Student: Which surface of the target, a Toprim domain-containing protein from Enterobacteriaceae, does this 70-residue minibinder cover?

The target is: MTKFGKLEAHLLTRNYRHDIHPYRQWIDESEGVVTFPLYRFDGMLAGYQTYRPGAPKQHSNPKMARYFTRSHGRQLLWGTYLPLKDGPIWITESIFKSAAVHNAGGNSWALLGSTFSAGLRRQLAMLPYDFRVIGDNDAAGESLVKSFGKGFVAPDLDELQPHEVSHLIFSHSQ

The starting binder is: RSRAQRRRERRALRQLEKINRQLQHIYRKLATAGGEDLEYWLRKTAEAFRDLIATHENGFDPSDRVIPYQ

Predicted starting complex, target first:
Amino acid sequence: MTKFGKLEAHLLTRNYRHDIHPYRQWIDESEGVVTFPLYRFDGMLAGYQTYRPGAPKQHSNPKMARYFTRSHGRQLLWGTYLPLKDGPIWITESIFKSAAVHNAGGNSWALLGSTFSAGLRRQLAMLPYDFRVIGDNDAAGESLVKSFGKGFVAPDLDELQPHEVSHLIFSHSQ
Amino acid sequence: RSRAQRRRERRALRQLEKINRQLQHIYRKLATAGGEDLEYWLRKTAEAFRDLIATHENGFDPSDRVIPYQ
């Protein structure tokens, strides 16, 4: 095994494929951090999320936690840069769960949290897409699906094989 | 909000627009890059992300939307 791309190799184990997501991240191997860009719907780069594998979920310096999301003025979704295919857009809670949907051939944007702001709900309502939520199998994920009104709960979406994810989203597309 | 704070935020927003234009140019170049050109444009990508982070740190309120991952 080469020493190249320890973080790059790690992202593959988390469903993040570079052939699906070309050049939409900064992998800093020396600092052990990946940076993902977040865009407004008008295409303006307005935020980012850093991911530090192995870091604790909570840290006294929030920027050193496993995940740190920063945006200006509004809630942003991840993955909006991808070309859309036919079918609904599945909103998940995390980049890696949305990446699992991408690997299965589905459309997905990541919420990067557990609630929709009122502003984001209004923006989504104005878009001509069929949005549905895939919530984590916990109280927050169940609440997310219920409050949005459309979708389902899936345990460990990011641990399923692509054909399993494909079957799951197809069976809930009816 | 102070006059100085508003000026700082306006400069930060202009910087984000510049970074966005740079990234769009970089992405166009990366679409056809190979060899040494690929390494050059990947380095430009890293610089743009560093500028993005610095722009947020220097230009916006630290209490701007920070969401711990659940």
């Amino acid at each position: 095994m080469t020493k190249f791309g320890k973080l790059e190799a790690h992202l593959l184990t988390r469903n993040y494929r570079h052939d699906i997501h070309p050049y939409r991240q900064w992998i800093d191997e020396s600092e052990g951090v990946v940076t993902f860009p977040l865009y407004r719907f008008d295409g303006m780069l307005a935020g980012y999320q850093t991911y530090r594998p192995g870091a604790p979920k909570q840290h006294s310096n929030p920027k050193m936690a496993r995940y740190f999301t920063r945006s200006h003025g509004r809630q942003l979704l991840w993955g909006t840069y991808l070309p859309l295919k036919d079918g609904p857009i599945w909103i998940t809670e995390s980049i890696f769960k949305s990446a699992a949907v991408h690997n299965a051939g589905g459309n997905s944007w990541a919420l990067l949290g557990s609630t929709f702001s009122a502003g984001l709900r209004r923006q989504l309502a104005m878009l001509p897409y069929d949005f549905r939520v895939i919530g984590d199998n916990d109280a927050a994920g169940e609440s997310l699906v219920k409050s949005f009104g459309k979708g389902f709960v899936a345990p460990d979406l990011d641990e399923l094989q692509p054909h399993e994810v494909s079957h799951l989203i197809f069976s809930h597309s009816q | 909000r102070s006059r100085a704070q508003r000026r700082r935020e306006r400069r930060a927003l202009r910087q984000l627009e510049k970074i966005n234009r740079q990234l769009q140019h970089i992405y166009r170049k990366l679409a056809t890059a190979g060899g040494e050109d690929l390494e050059y444009w990947l380095r430009k990508t890293a610089e743009a992300f560093r500028d993005l982070i610095a722009t947020h740190e220097n230009g916006f309120d630290p209490s701007d939307r920070v969401i711990p991952y659940q």

Tutor: It covers several strands and nearby loops. The binder's helices lie over target Y23, W26, L45 and Y48, while its short strand runs alongside target T69 to S71. All structures and binding effects here are computed, not measured.

Student: What about H56F, in the second helix? H56 hydrogen-bonds to target A46 and R70 and touches Y48 and S71.

Tutor: It is predicted to bind better and becomes the incumbent, the best design so far and the base for further swaps. F56 nestles among target A46, G47, Y48, R70, S71 and H72. A nonpolar ring probably fills this site well enough to outweigh the lost hydrogen bonds.

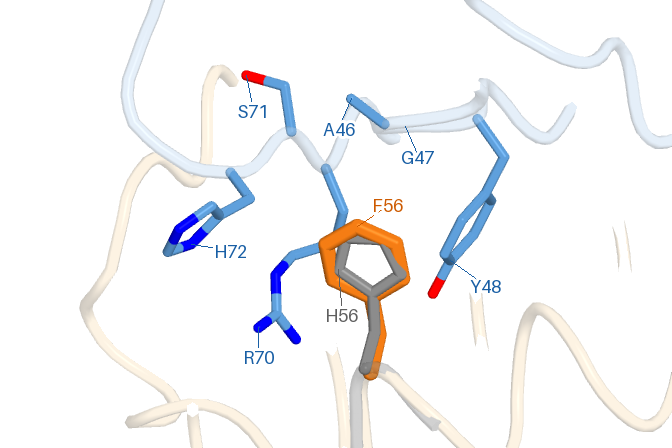
H56F beside target A46, G47, Y48 and R70 to H72, with the old side chain gray, the new one orange and target residues blue. Dashes in these pictures mark polar contacts in a single prediction; the text counts only contacts that most of the models share.

Student: And E57D, next door? E57 forms a salt bridge with target K63.

Tutor: Predicted binding is about the same, so the incumbent stays. The shorter D57 pairs with target K63 and R70, and either acid seems to suit this positive patch.

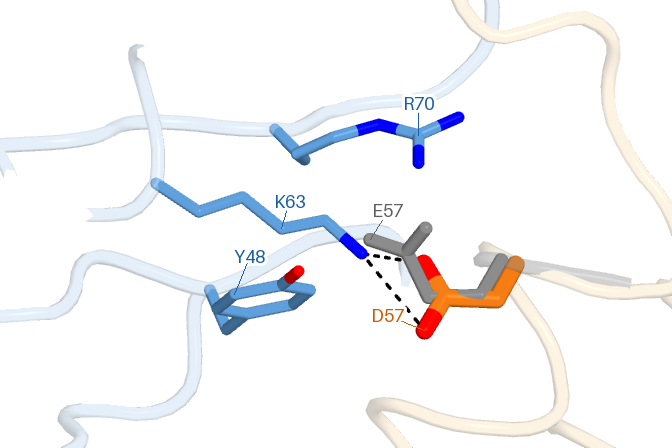
E57D with target Y48, K63 and R70.

Student: In the binder's strand, V66 touches target F68. What does V66N do?

Tutor: It is expected to make little difference. N66 only grazes target S71, R74 and Q75, which suggests the valine's contact contributes little.

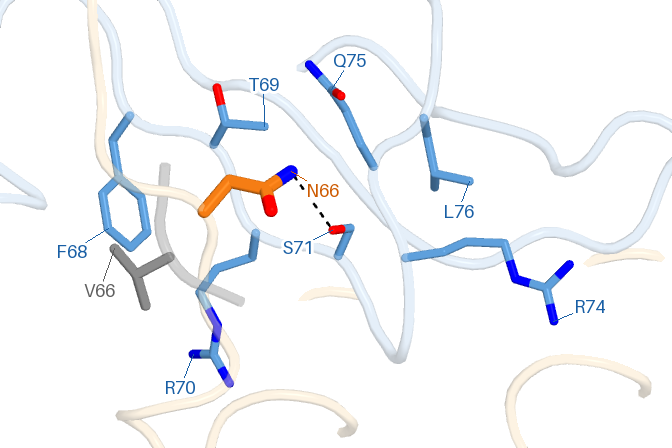
V66N with target F68 to S71 and R74 to L76.

Student: Take L16Y with E57W. L16, in the first helix, brushes target L45 and A46, and E57 pairs with K63.

Tutor: This candidate is predicted to bind far worse, and no reliable bound arrangement emerges. Added bulk or the lost acid could be responsible, but the swaps can't be separated.

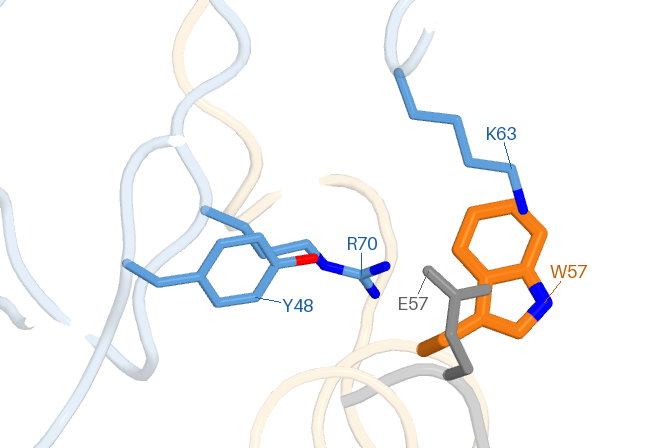
E57W with target Y48, K63 and R70.

Student: What about D64L, in the loop before the strand? D64 hydrogen-bonds to target H72.

Tutor: Predicted binding hardly moves. L64 has no lasting target contact, so that hydrogen bond looks dispensable.

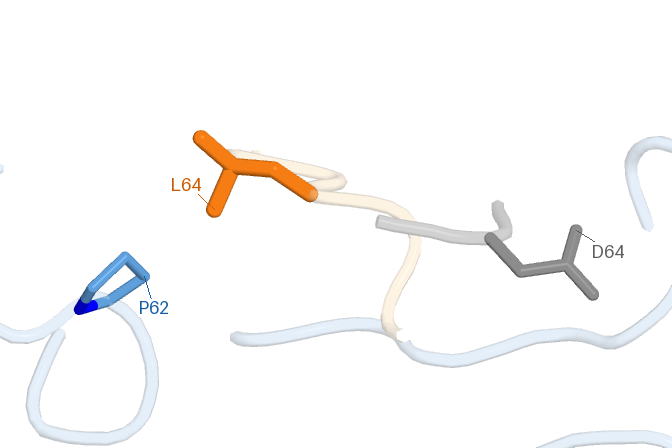
D64L near target P62, with the old binder laid onto the new pose.

Student: Now F49Y, F60I, D64N and R65E together? F49 lies against target Q25, W26, T35 and P37, and F60 and D64 meet H72. R65 pairs backbones with target S71 and touches R74 and Q75.

Tutor: The set is expected to hurt. Y49 loses target T35, I60 keeps H72, and N64 and E65 hold no steady contact. The lost backbone pairing may matter, though no single swap can be blamed.

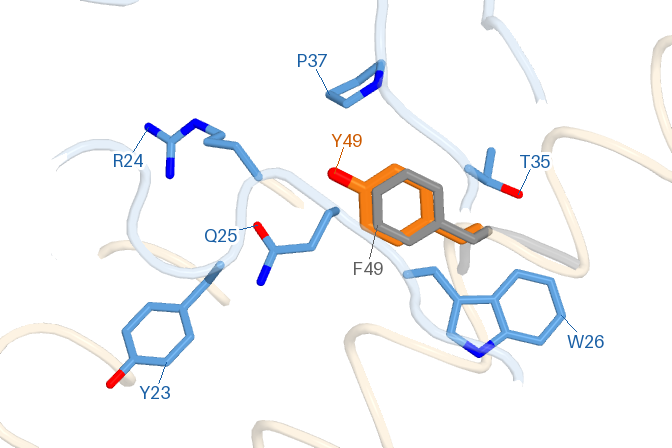
F49Y with target Y23 to W26, T35 and P37.

Student: How about I19F and I67A? I19 touches target L45, and I67 makes backbone hydrogen bonds with T69.

Tutor: Binding is predicted to be worse. F19 loses its contact and A67 only skims target T69. Isoleucine favors strands more than alanine does, so the pairing may loosen, although either swap could be the cause.

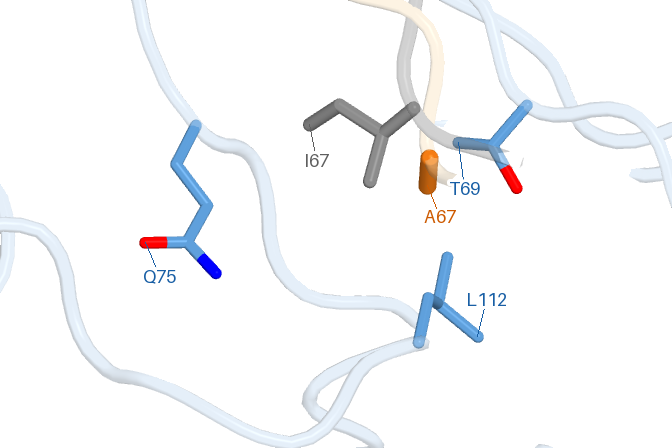
I67A with target T69, Q75 and L112.

Student: Suppose E57D comes with R65L. E57 still pairs with target K63, and R65 lies along S71, R74 and Q75.

Tutor: That is expected to help, and both swaps enter the incumbent. D57 bridges target K63 and R70, and L65 rests against H72. The strand pairing shifts: binder V66 now bonds to target S71, and binder D64 to G73. Since E57D alone changed little, R65L probably matters, perhaps by removing a positive charge near target R74.

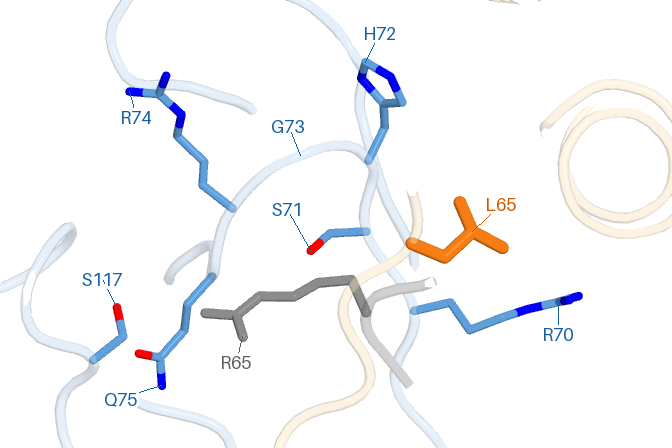
R65L with target R70 to Q75 and S117.

Student: What of Q24D, Y27F, D64S and P68A? In the first helix, Q24 grazes target Y39, and Y27 touches Y23 and R24. D64 pairs backbones with target G73, and P68 touches T69.

Tutor: This candidate is predicted to bind better and takes over as incumbent. D24 forms a salt bridge with target R24, F27 lies against R24 and Q25, and S64 keeps the G73 bond. A68 gains a backbone hydrogen bond with target T69, plausibly because alanine has the amide hydrogen that proline lacks. The credit belongs to the group.

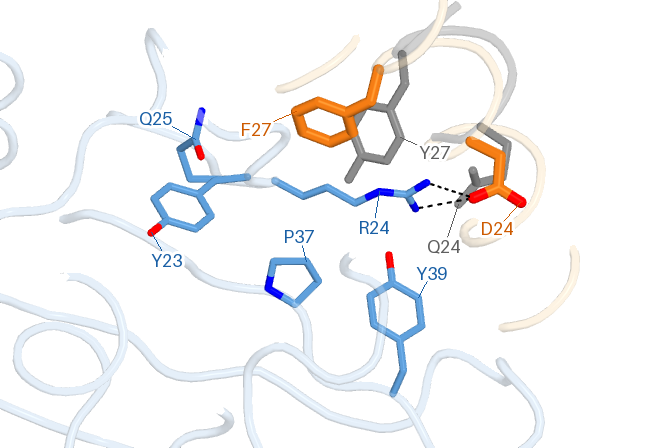
Y27F and Q24D with target Y23 to Q25, P37 and Y39.

Student: With A68 bonded to target T69, what does A68R do?

Tutor: No real change is expected, so alanine stays. R68 keeps that bond and reaches target Q75 and the backbone of T115. The strand pairing seems to count for more than these additions.

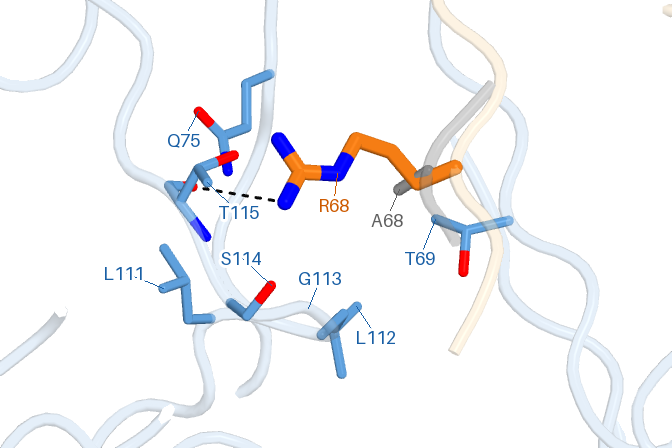
A68R with target T69, Q75 and L111 to T115.

Student: R50, in the second helix, leans on target W26. And R50E?

Tutor: The prediction is much the same. E50 also leans on target W26, so the contact apparently doesn't depend on the sign of the charge.

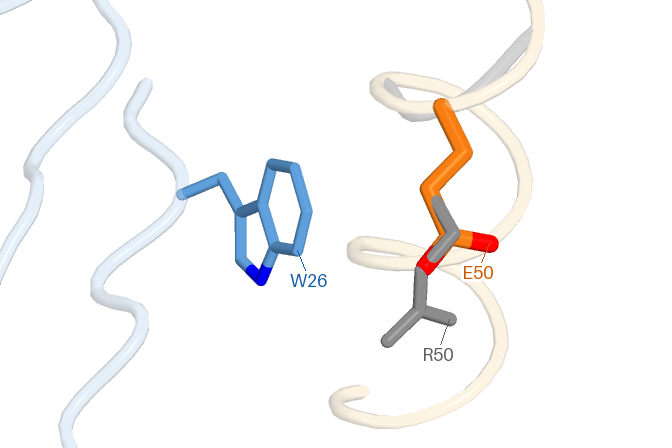
R50E with target W26.

Student: What about V66T? V66 pairs backbones with target S71 and touches R74.

Tutor: It is expected neither to help nor to hurt. T66 keeps the pairing and hydrogen-bonds to the backbone of target G73. Threonine is branched like valine and likewise suits a strand.

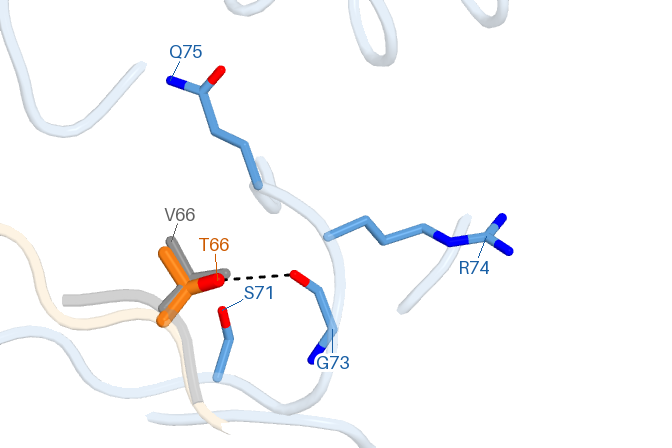
V66T with target S71 and G73 to Q75.

Student: Consider N20W, A46W, D57Y and Q70K. N20 bonds to target G43 and touches L45, A46 meets W26, and D57 bridges K63 and R70. The terminal Q70 bonds to target Q49 and touches Y67 and L112.

Tutor: Together they are expected to hurt a great deal. W20 spreads over target Y39 and G43 to L45, W46 still meets W26, and K70 pairs with E93. But Y57 merely touches target K63, and binder D24 loses its salt bridge too. Lost charge pairs and crowding are plausible causes, neither of them isolated.

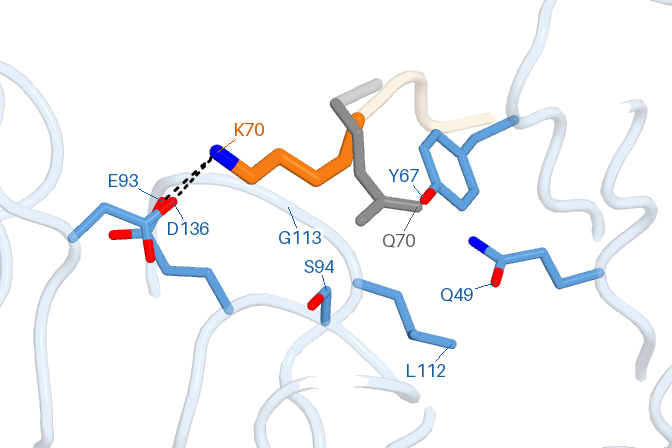
Q70K with target Q49, Y67, E93, S94, L112, G113 and D136.

Student: And L65E with I67T? L65 touches target R70 and H72, while I67 touches F68 and R70.

Tutor: The pair is predicted to bind worse. E65 gains a salt bridge with target R70 but leaves H72, and T67 only brushes F68 to R70. The new charge pair probably can't repay the lost nonpolar contact.

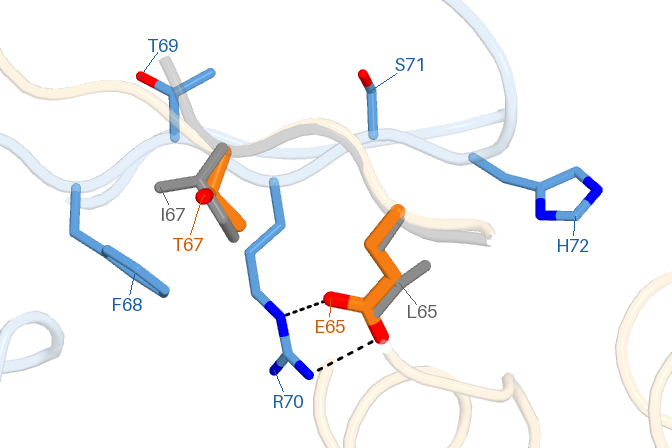
L65E and I67T with target F68 to H72.

Student: What about Q70V alone, where Q70 meets target Q49, Y67 and L112?

Tutor: Predicted binding stays about level. V70 just grazes target Y67, so the glutamine's contacts seem to add little, perhaps because chain ends are mobile.

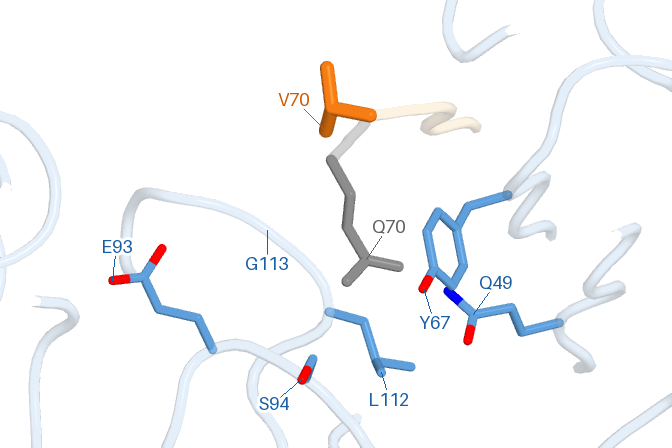
Q70V with target Q49, Y67, E93, S94, L112 and G113.

Student: How do N20S, D51S, V66R and Q70R fare? N20 meets target G43 and L45, and D51 has no regular partner. V66 meets target S71 and R74, and Q70 meets Q49, Y67 and L112.

Tutor: They are expected to leave binding roughly unchanged. S20 keeps only target L45, and S51 stays free. R66 retains the target S71 pairing and adds Q75, while binder R70 pairs backbones with target Y67. These positions look tolerant, though gains and losses could cancel.

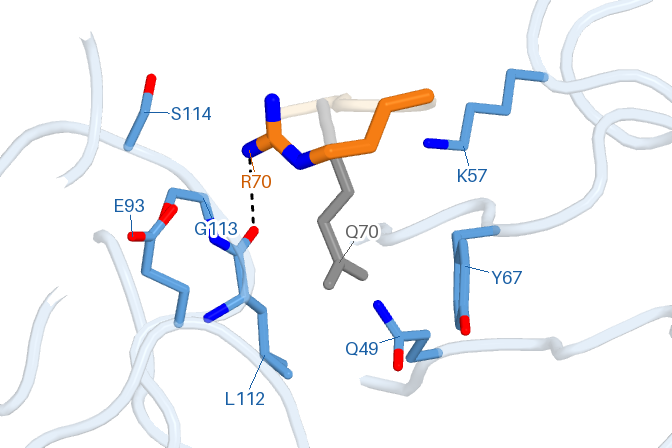
Q70R with target Q49, K57, Y67, E93 and L112 to S114.

Student: And T45R, V66D, A68F and Q70R? T45, in the second helix, touches target W26. V66 and A68 pair with target S71 and T69, and Q70 bonds to Q49.

Tutor: This combination is expected to hurt. R45 bonds to the backbone of target Y23 and Q25, and D66 and F68 keep their strand pairing. Binder R70 sits near target K97, a like charge, and binder D24 loses its salt bridge. Either might contribute, but Q70R was tolerated in other company.

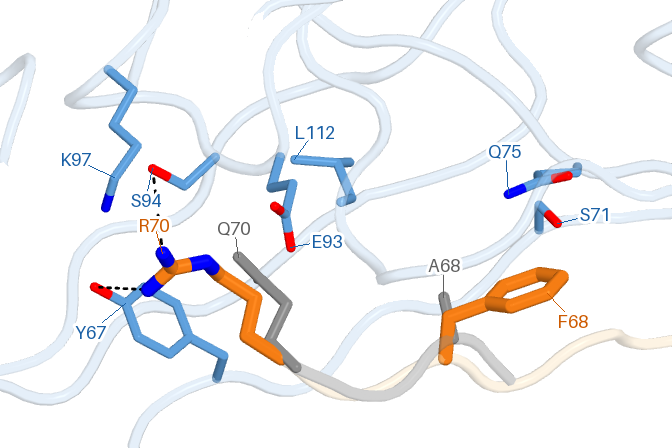
Q70R and A68F with target Y67, S71, Q75, E93, S94, K97 and L112.

Student: What about F56Y and F60Y? F56 sits among target A46 to Y48 and R70 to H72, and F60 touches H72.

Tutor: Far worse binding is predicted. Y56 hydrogen-bonds to the backbone of target A46 and G47 but loses H72, which Y60 still touches. Burying a hydroxyl in the snug site at 56 may be costly, though F60Y could share the blame.

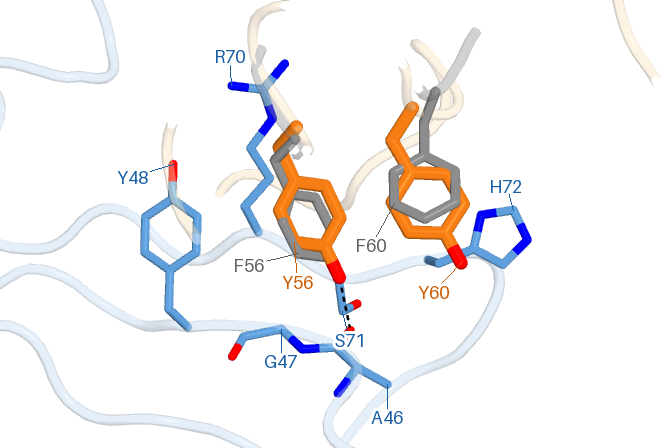
F56Y and F60Y with target A46 to Y48 and R70 to H72.

Student: Which design is best overall?

Tutor: The incumbent with Q24D, Y27F, H56F, E57D, D64S, R65L and P68A. It is predicted to bind far better than the start, and its modelled interface is confident.

Its sequence is: RSRAQRRRERRALRQLEKINRQLDHIFRKLATAGGEDLEYWLRKTAEAFRDLIATFDNGFDPSSLVIAYQ

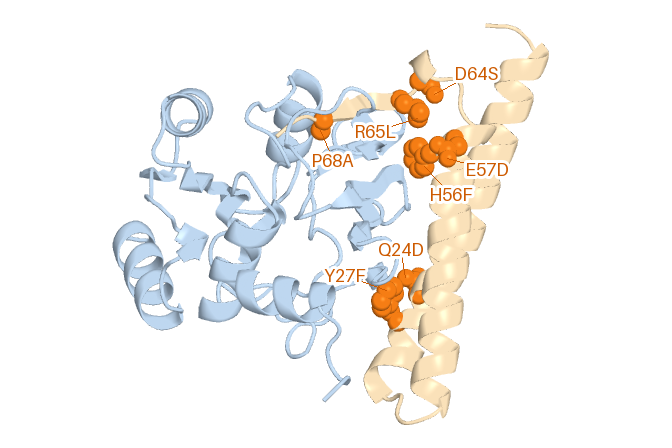
The whole final complex, with the target pale blue, the binder pale orange and side chains that differ from the start as orange spheres.

Student: So what does this target want from a binder?

Tutor: The predictions favor phenylalanine at binder position 56, between target Y48 and H72, the clearest single gain. Beside it, they favor an acid at 57, facing target K63 and R70. Binder F49, L52 and I53 provide nonpolar cover from target W26 to Y48, though none was varied alone.

They also favor a strand paired with target T69 and S71, with nonpolar side chains at binder 65 and 67 and a backbone amide hydrogen at 68. Binder D24 and F27 appear to suit target R24, on evidence from a group of swaps. Binder positions 50, 64, 66 and 70 tolerate some variety.

The things to avoid, all inferred from combined swaps, are large aromatics at 57, glutamate at 65, smaller residues at 67, and tyrosines at 56 and 60 together. Extra hydrogen bonds or salt bridges alone don't assure better predicted binding.